# Substitutions in a minibinder against a Robiginitomaculaceae N-acetyltransferase

The binder covers a patch of β-strands and adjoining loops on an N-acetyltransferase from Robiginitomaculaceae, where hydrophobic side chains lie among charged ones and exposed backbone groups.

Target sequence: MTFILETERLVLRHIDPITDFEPWAACFGDPDVMAGLGGGAGLNRAQAWRNMASCIGHQSIRGYGFYSVIEKSSGQWVGRVGHWNPEGWPEPEVGWTIYKPYWRKGFATEAARACLDYAFNELGWPRAVHTIAKDNVASIKTAERLGSALLYEIPNIPAISDDPHYVYGQSNPKLT

Starting 77-residue minibinder: MTQFDIFIRQFERWVEENRDYYDESDLEEHESLLKEAREMAKSIGDDDAEASRKFFREMFRAMREFERRARDRKRRR

Structure prediction before any mutation:
């Protein structure tokens, strides 16, 4: 069990529900961010609160979850990245959402690589996946940079999206 | 509450939750590290990127070492 991960530029730490809520709400309130998640409009504050609370709850239920991603140089919250497997999910996922001002800096790839390494080396996952809305070109490219490939498609994500998704992923190199 | 304060609090919580794997020497070292971290956090200016990176690097190193000690001692039990 670990309580944080570190990369060259980033720290991935547990969500702090008091301090992190404002940047979380700003991030998920952005319709451009939500479009990449298969949604339409940005979340209002009540929806963002429930979204953050579910990520905290997931950590309590599974013993892993999404982390708040902090840029070391500025101390700023730049997104959430981590491990995700709620009830009904296709397979255990390494997923990411980066706050729009921090896009195109390679942060999703950098953070997700650390989460993949942890999933394979510490959680013992035989495979890790990424569920990606079909028109989310940026996330497809991130998955490919991580060395993941298209595995299959799903028609929807129950309780989350009515839209079809790609399932990208890769096998644990220590088990294959 | 700053990002530095959040990390200090998370280190405190982790050590308390894993207290059974630490002896008195570890706990004395932990308190010393917290004191140093709090002093460092107070001295970091809003735009001091290098001081901010140093804080996270040193804090992460300390947290990793305490995690390693707990993991090693858990394996021996």
């Amino acid at each position: 069990m670990t309580f944080i991960l570190e990369t060259e530029r980033l720290v991935l730490r547990h969500i702090d529900p008091i301090t992190d809520f404002e940047p979380w709400a700003a991030c998920f309130g952005d319709p451009d961010v939500m479009a990449g998640l298969g949604g339409g409009a940005g979340l209002n504050r009540a929806q963002a609160w429930r979204n953050m609370a579910s990520c905290i709850g997931h950590q309590s239920i599974r013993g892993y979850g999404f982390y708040s991603v902090i840029e070391k140089s500025s101390g700023q919250w730049v997104g959430r990245v981590g491990h995700w497997n709620p009830e009904g999910w296709p397979e255990p996922e390494v997923g990411w959402t980066i706050y729009k001002p921090y896009w195109r800096k390679g942060f999703a790839t950098e953070a997700a690589r650390a989460c993949l390494d942890y999933a394979f080396n510490e959680l013992g996952w035989p495979r890790a996946v990424h569920t990606i809305a079909k028109d989310n070109v940026a996330s497809i490219k991130t998955a490919e940079r991580l060395g993941s490939a298209l595995l299959y498609e799903i028609p929807n994500i129950p309780a989350i999206s009515d839209d079809p998704h790609y399932v990208y992923g890769q096998s644990n190199p220590k088990l294959t | 509450m700053t990002q530095f304060d959040i990390f200090i609090r998370q280190f405190e919580r982790w050590v308390e939750e894993n207290r059974d794997y630490y002896d008195e020497s570890d706990l004395e070292e932990h308190e010393s590290l917290l004191k140093e971290a709090r002093e460092m956090a107070k001295s970091i200016g809003d735009d001091d990127a290098e001081a901010s990176r140093k804080f996270f690097r040193e804090m992460f190193r300390a947290m990793r070492e305490f995690e390693r000690r707990a993991r090693d001692r858990k394996r021996r039990r």

Helix 1 of the binder lies along target R13, H14, D16 and T19, while helix 3 runs from target K72 and S73 toward the target's N-terminus. Both touch target I4 and V11.

All structures and effects come from comparing computed models, not from measurement. Each candidate is made from, and judged against, the template, meaning the best design so far. Residues belong to the binder unless marked as the target's.

## S52I + R53H + M63I

S52I + R53H + M63I is a poorer predicted binder. I52 touches target S74 but cannot make serine's hydrogen bond to the target K72 backbone. H53 loses target S73, while I63 keeps methionine's partners. Weaker attachment to this target loop is a plausible cause.

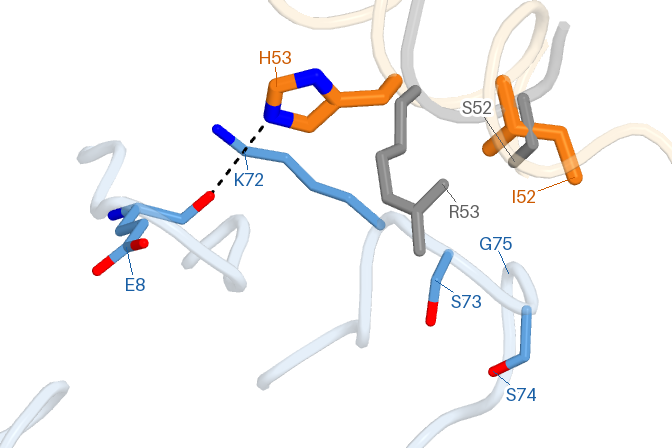
S52I and R53H beside target K72, S73 and S74, with old side chains gray, new ones orange and target residues blue. In every panel, a dashed line is a polar contact in that particular model; only those that persist from model to model count as bonds in the text.

## Q3M + I6L + R9M

With Q3M + I6L + R9M, predicted binding is greatly reduced. In the template, Q3 hydrogen-bonds to target R13, I6 rests against target R13, D16 and T19, and R9 forms a salt bridge with target D16. Methionine can replace neither polar interaction, which may explain why no reliable binding mode emerges.

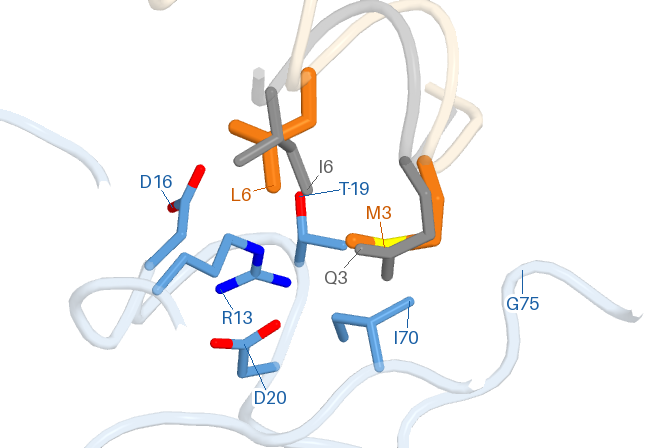
Q3M and I6L near target R13, D16, T19 and I70.

## I6R + N18T + R53L

I6R + N18T + R53L is predicted to bind far more weakly, and its placement is uncertain. Arginine at position 6 could crowd or repel target R13, though L53 also changes a side chain facing target K72 and S73. N18 has no stable contact to lose.

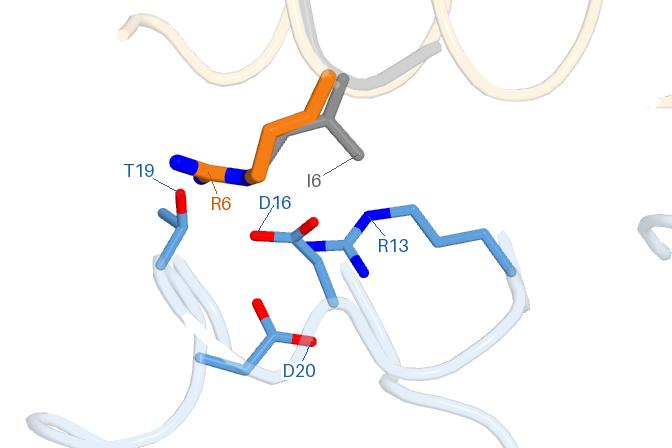
I6R, overlaid on the template's pose, near target R13, D16 and T19.

## E24P

E24P reduces predicted binding. Neither residue at this helix 2 position engages the target steadily, so contacts do not explain the result. Proline may disturb the helix itself.

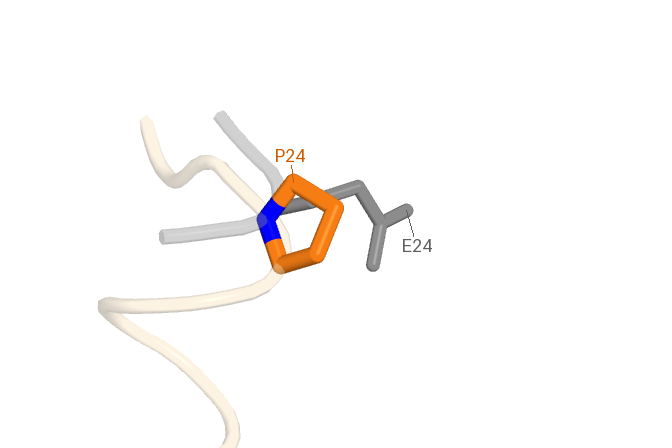
E24P, with no target residue close enough to show.

## Q3M + Q10R + S52A + R57N

Q3M + Q10R + S52A + R57N gives a much poorer predicted binder with no dependable orientation. In the template, Q3, Q10 and S52 hydrogen-bond to target R13 and the target H14 and K72 backbones, respectively, while R57 only grazes target E6. Disrupting these bonds together probably costs the binder its alignment.

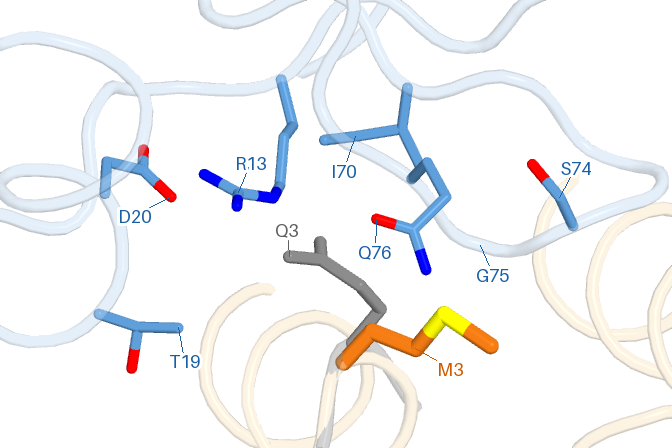
Q3M, overlaid on the template's pose, near target R13, I70 and G75.

## Q3L

Q3L alone sharply reduces predicted binding and leaves the complex poorly defined. Glutamine lies against target I70 and G75 while bonding to target R13. Leucine is similar in size but lacks the amide, suggesting that packing alone is insufficient here.

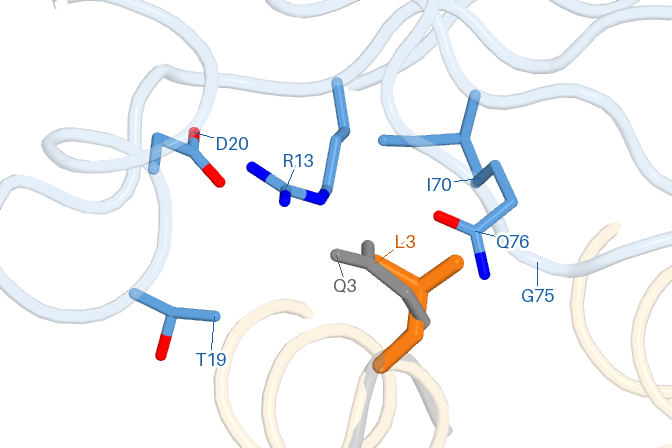
Q3L, overlaid on the template's pose, beside target R13, I70 and G75.

## F11K + A49Q + E67Q

Predicted binding falls steeply with F11K + A49Q + E67Q, and the binder cannot be placed reliably. In the template, A49 touches target S73 and E67 hydrogen-bonds to target T2. F11 has no steady target contact, but replacing its ring with a charge might disturb the binder's fold. These effects cannot be separated here.

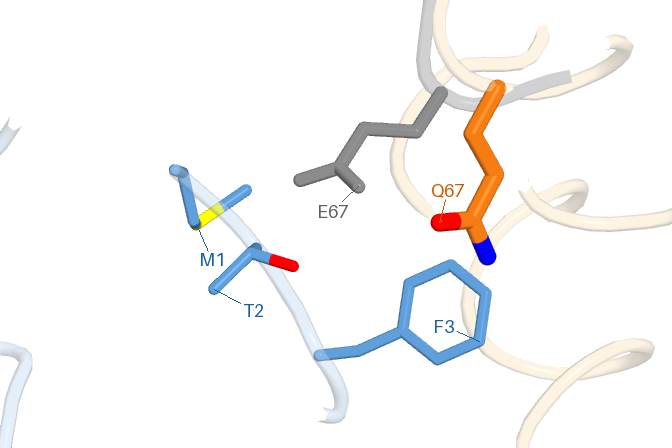
E67Q, overlaid on the template's pose, near target M1, T2 and F3.

## E67Q

On its own, E67Q is a better predicted binder and becomes the template. Q67 gives up the hydrogen bonds to target T2 and only brushes the target's N-terminus. Elsewhere, W14 gains a bond to the target M1 backbone, Q10 packs against target H14 and F60 reaches target V11, although F7 loses target R13 and R53 loses target K72. Removing the charge may let the helices settle differently. The preceding loss therefore probably involves F11K or A49Q.

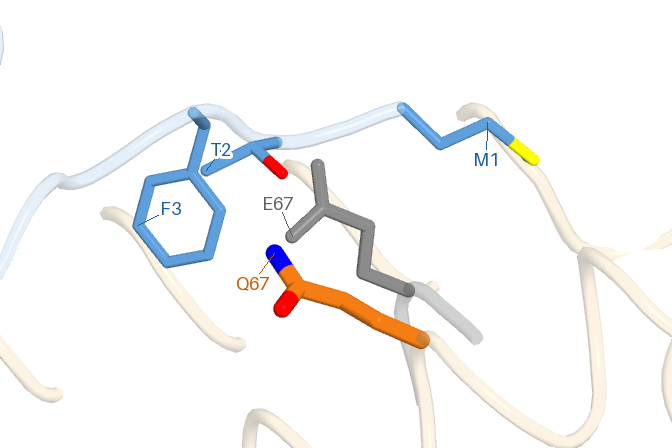
E67Q beside target M1, T2 and F3.

## D48N + F60V + R64G

D48N + F60V + R64G is predicted to bind much more weakly. V60 keeps target E6 and V11 but loses target I4 and L5, and position 48 stays off the interface. G64 abolishes a salt bridge to target E6 and may also loosen helix 3, although its share of the loss is not isolated.

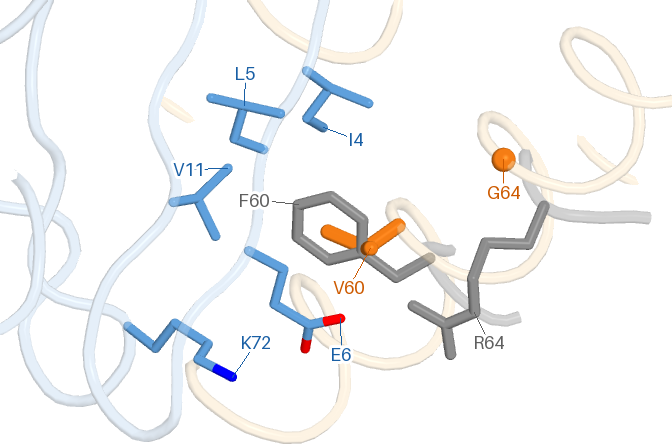
F60V and R64G near target I4, L5, E6 and V11.

## W14F

W14F makes a far poorer predicted binder, without a trustworthy binding mode. In this template, W14 covers target M1 and F3 and hydrogen-bonds to the target M1 backbone. Phenylalanine is smaller and lacks the indole NH, so the present arrangement appears to depend on those contacts.

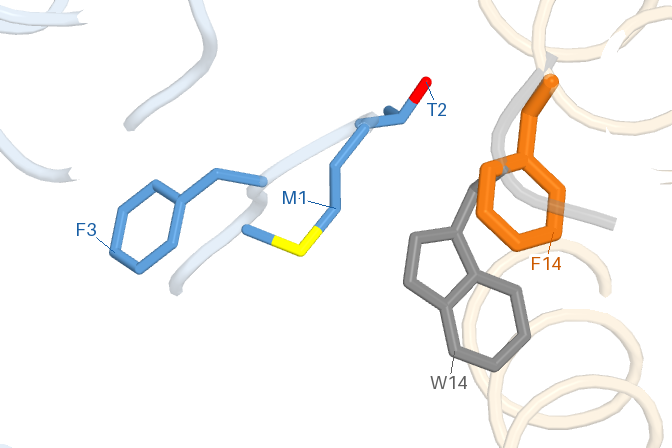
W14F beside target M1, T2 and F3.

## Q3Y

Predicted binding is greatly reduced by Q3Y, and no clear docking remains. Tyrosine can form hydrogen bonds, but its rigid ring probably cannot reproduce glutamine's fit between target R13, I70 and G75.

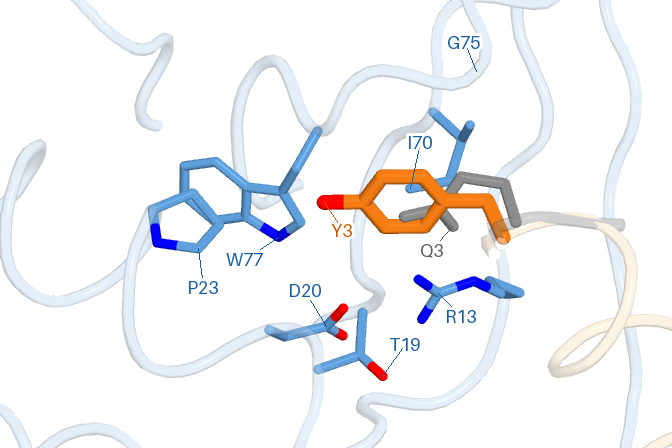
Q3Y among target R13, D20, I70, G75 and W77.

## Q3I + W14E + D48Q + A49V

Q3I + W14E + D48Q + A49V is a much poorer predicted binder, again of uncertain placement. It removes both the amide that bonds to target R13 and the indole that bonds to target M1. Either loss might suffice, obscuring any effect of Q48 in the loop or V49 near target S73.

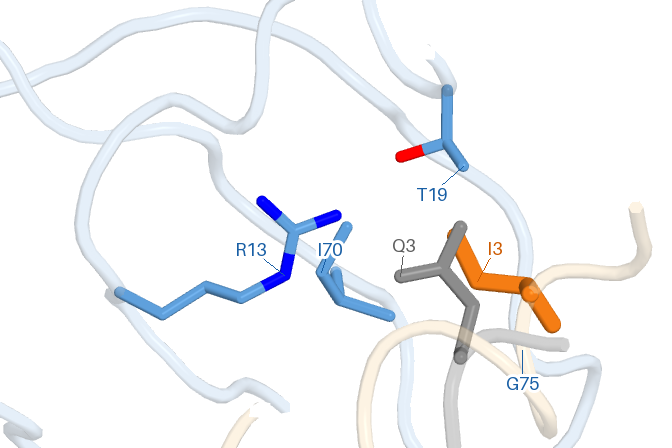
Q3I near target R13, T19, I70 and G75.

## M1Y + F56Y + F60L + R71Q

With M1Y + F56Y + F60L + R71Q, the candidate is predicted to bind far more weakly and adopts no convincing pose. In the template, F56 sits on target V11 and K72, and F60 spans target I4, L5, E6 and V11, whereas M1 and R71 make little or no contact. Burying a hydroxyl at position 56 is one possible penalty.

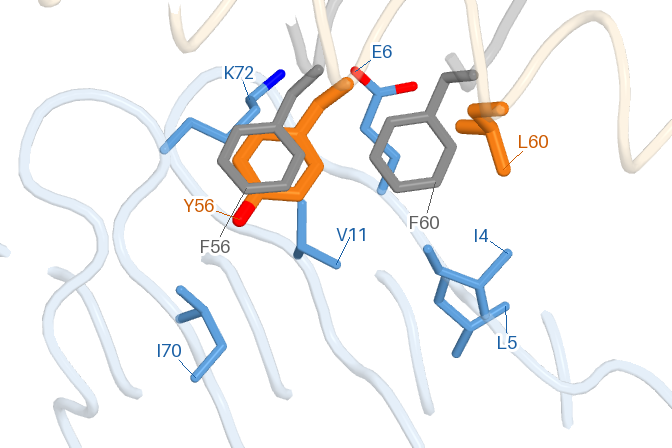
F60L and F56Y near target I4, E6, V11 and K72.

## I6V + D47G + F60V

I6V + D47G + F60V improves predicted binding, and all three substitutions enter the template. V6 retains isoleucine's partners, V60 loses only target L5, and G47 lies off the interface. Q3 gains a hydrogen bond to target D20, F4 meets target G75 and F7 regains target R13. Meanwhile, W14 loses target F3 and its bond to target M1, and Q10 stops packing against target H14.

The smaller side chains may let the start of helix 1 sit closer. F60V is evidently tolerable, which points toward R64G in the earlier loss.

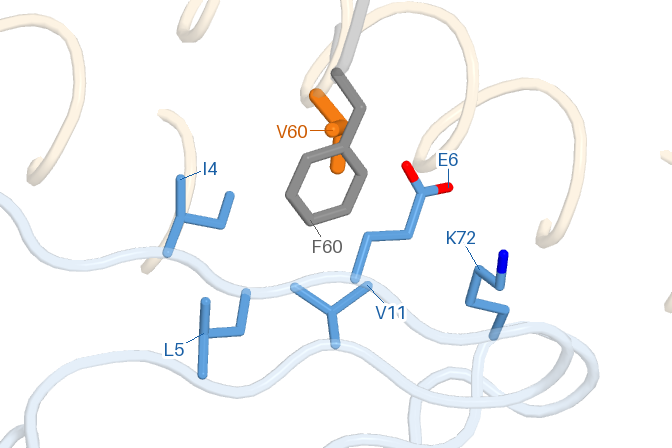
F60V beside target I4, L5, E6 and V11.

## Q3F + V6F + R64Y + Q67K

Q3F + V6F + R64Y + Q67K severely reduces predicted binding, leaving no reliable complex. F3 cannot keep the bonds to target R13 and D20, and rings at positions 3 and 6 probably crowd that region. The candidate also replaces Q67, now bonded to the target T2 backbone, and R64, now only skimming target L5 and E6.

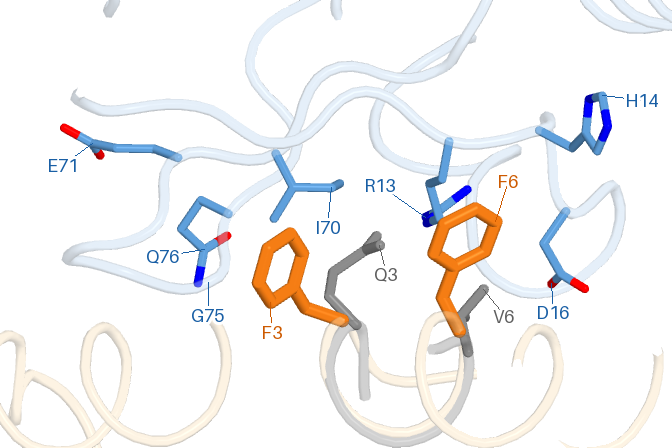
Q3F and V6F, overlaid on the template's pose, near target R13, D16 and I70.

## Q3N + W14F + A49K + R53K

Q3N + W14F + A49K + R53K is predicted to bind more tightly and becomes the template. The shorter amide of N3 keeps the bond to target R13 and exchanges the one to target D20 for one to the target G75 backbone. K49 still touches target S73, and K53 target K72 and S73, although positions 53 and 67 lose their hydrogen bonds to the target backbone.

F14 makes no lasting contact. It may be tolerated now because W14 has already lost its bond to target M1. No single substitution can be credited with the gain.

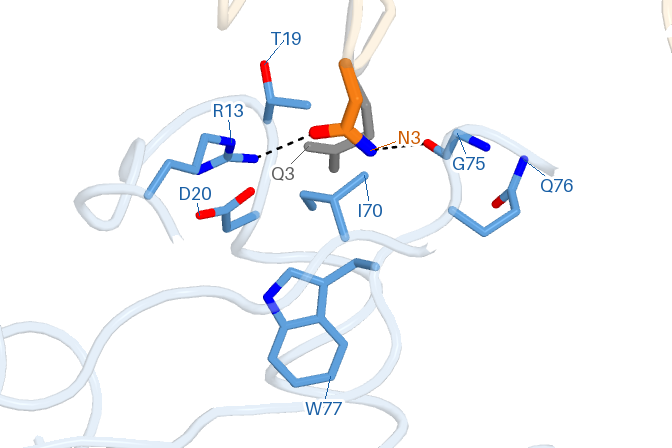
Q3N among target R13, D20, I70 and G75.

## F4L + F7H + K49T

F4L + F7H + K49T is a far poorer predicted binder. H7 keeps target R13 but loses target I4, V11 and I70, while L4 leaves target G75. T49, S52 and K53 also lose their contacts with the target K72–S73 loop. Polar histidine probably suits the hydrophobic patch poorly, though all three substitutions may contribute.

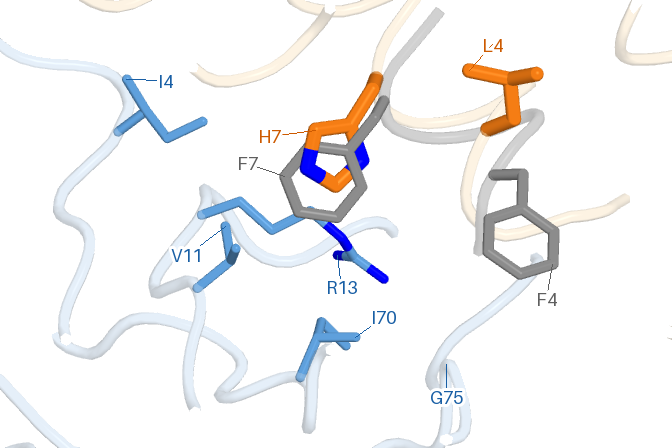
F7H and F4L near target I4, V11, R13, I70 and G75.

## The final design

The best design carries Q3N + I6V + W14F + D47G + A49K + R53K + F60V + E67Q. It is a far better predicted binder than the starting design, with a confidently modelled interface.

Final sequence: MTNFDVFIRQFERFVEENRDYYDESDLEEHESLLKEAREMAKSIGDGDKEASKKFFREMVRAMREFQRRARDRKRRR

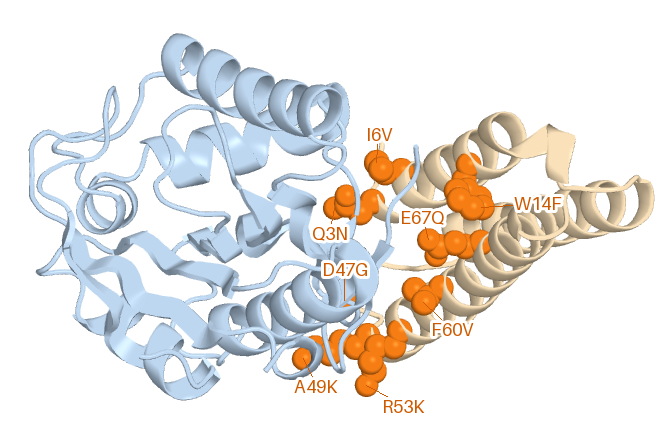
The final complex, with the target pale blue, the binder pale orange and side chains that differ from the start as orange spheres.

The predictions favor a hydrophobic center, with F7 and F56 over target V11 and I70, flanked by F4, V60 and M63. Position 3 appears to need an amide, asparagine or glutamine, that bonds to target R13, and position 6 suits a compact aliphatic residue. Around these, the best design retains R9 paired with target D16, and Q10 and S52 bonded to the target H14 and K72 backbones, although none of the three is tested alone. Lysines at 49 and 53 are accommodated against the target loop.

The predictions disfavor hydrophobic or aromatic residues at position 3, proline at 24, and removal of W14 while it bonds to the target backbone. Less directly, the combined substitutions argue against bulky residues at 6, more polar rings at 7 and 56, and glycine at 64.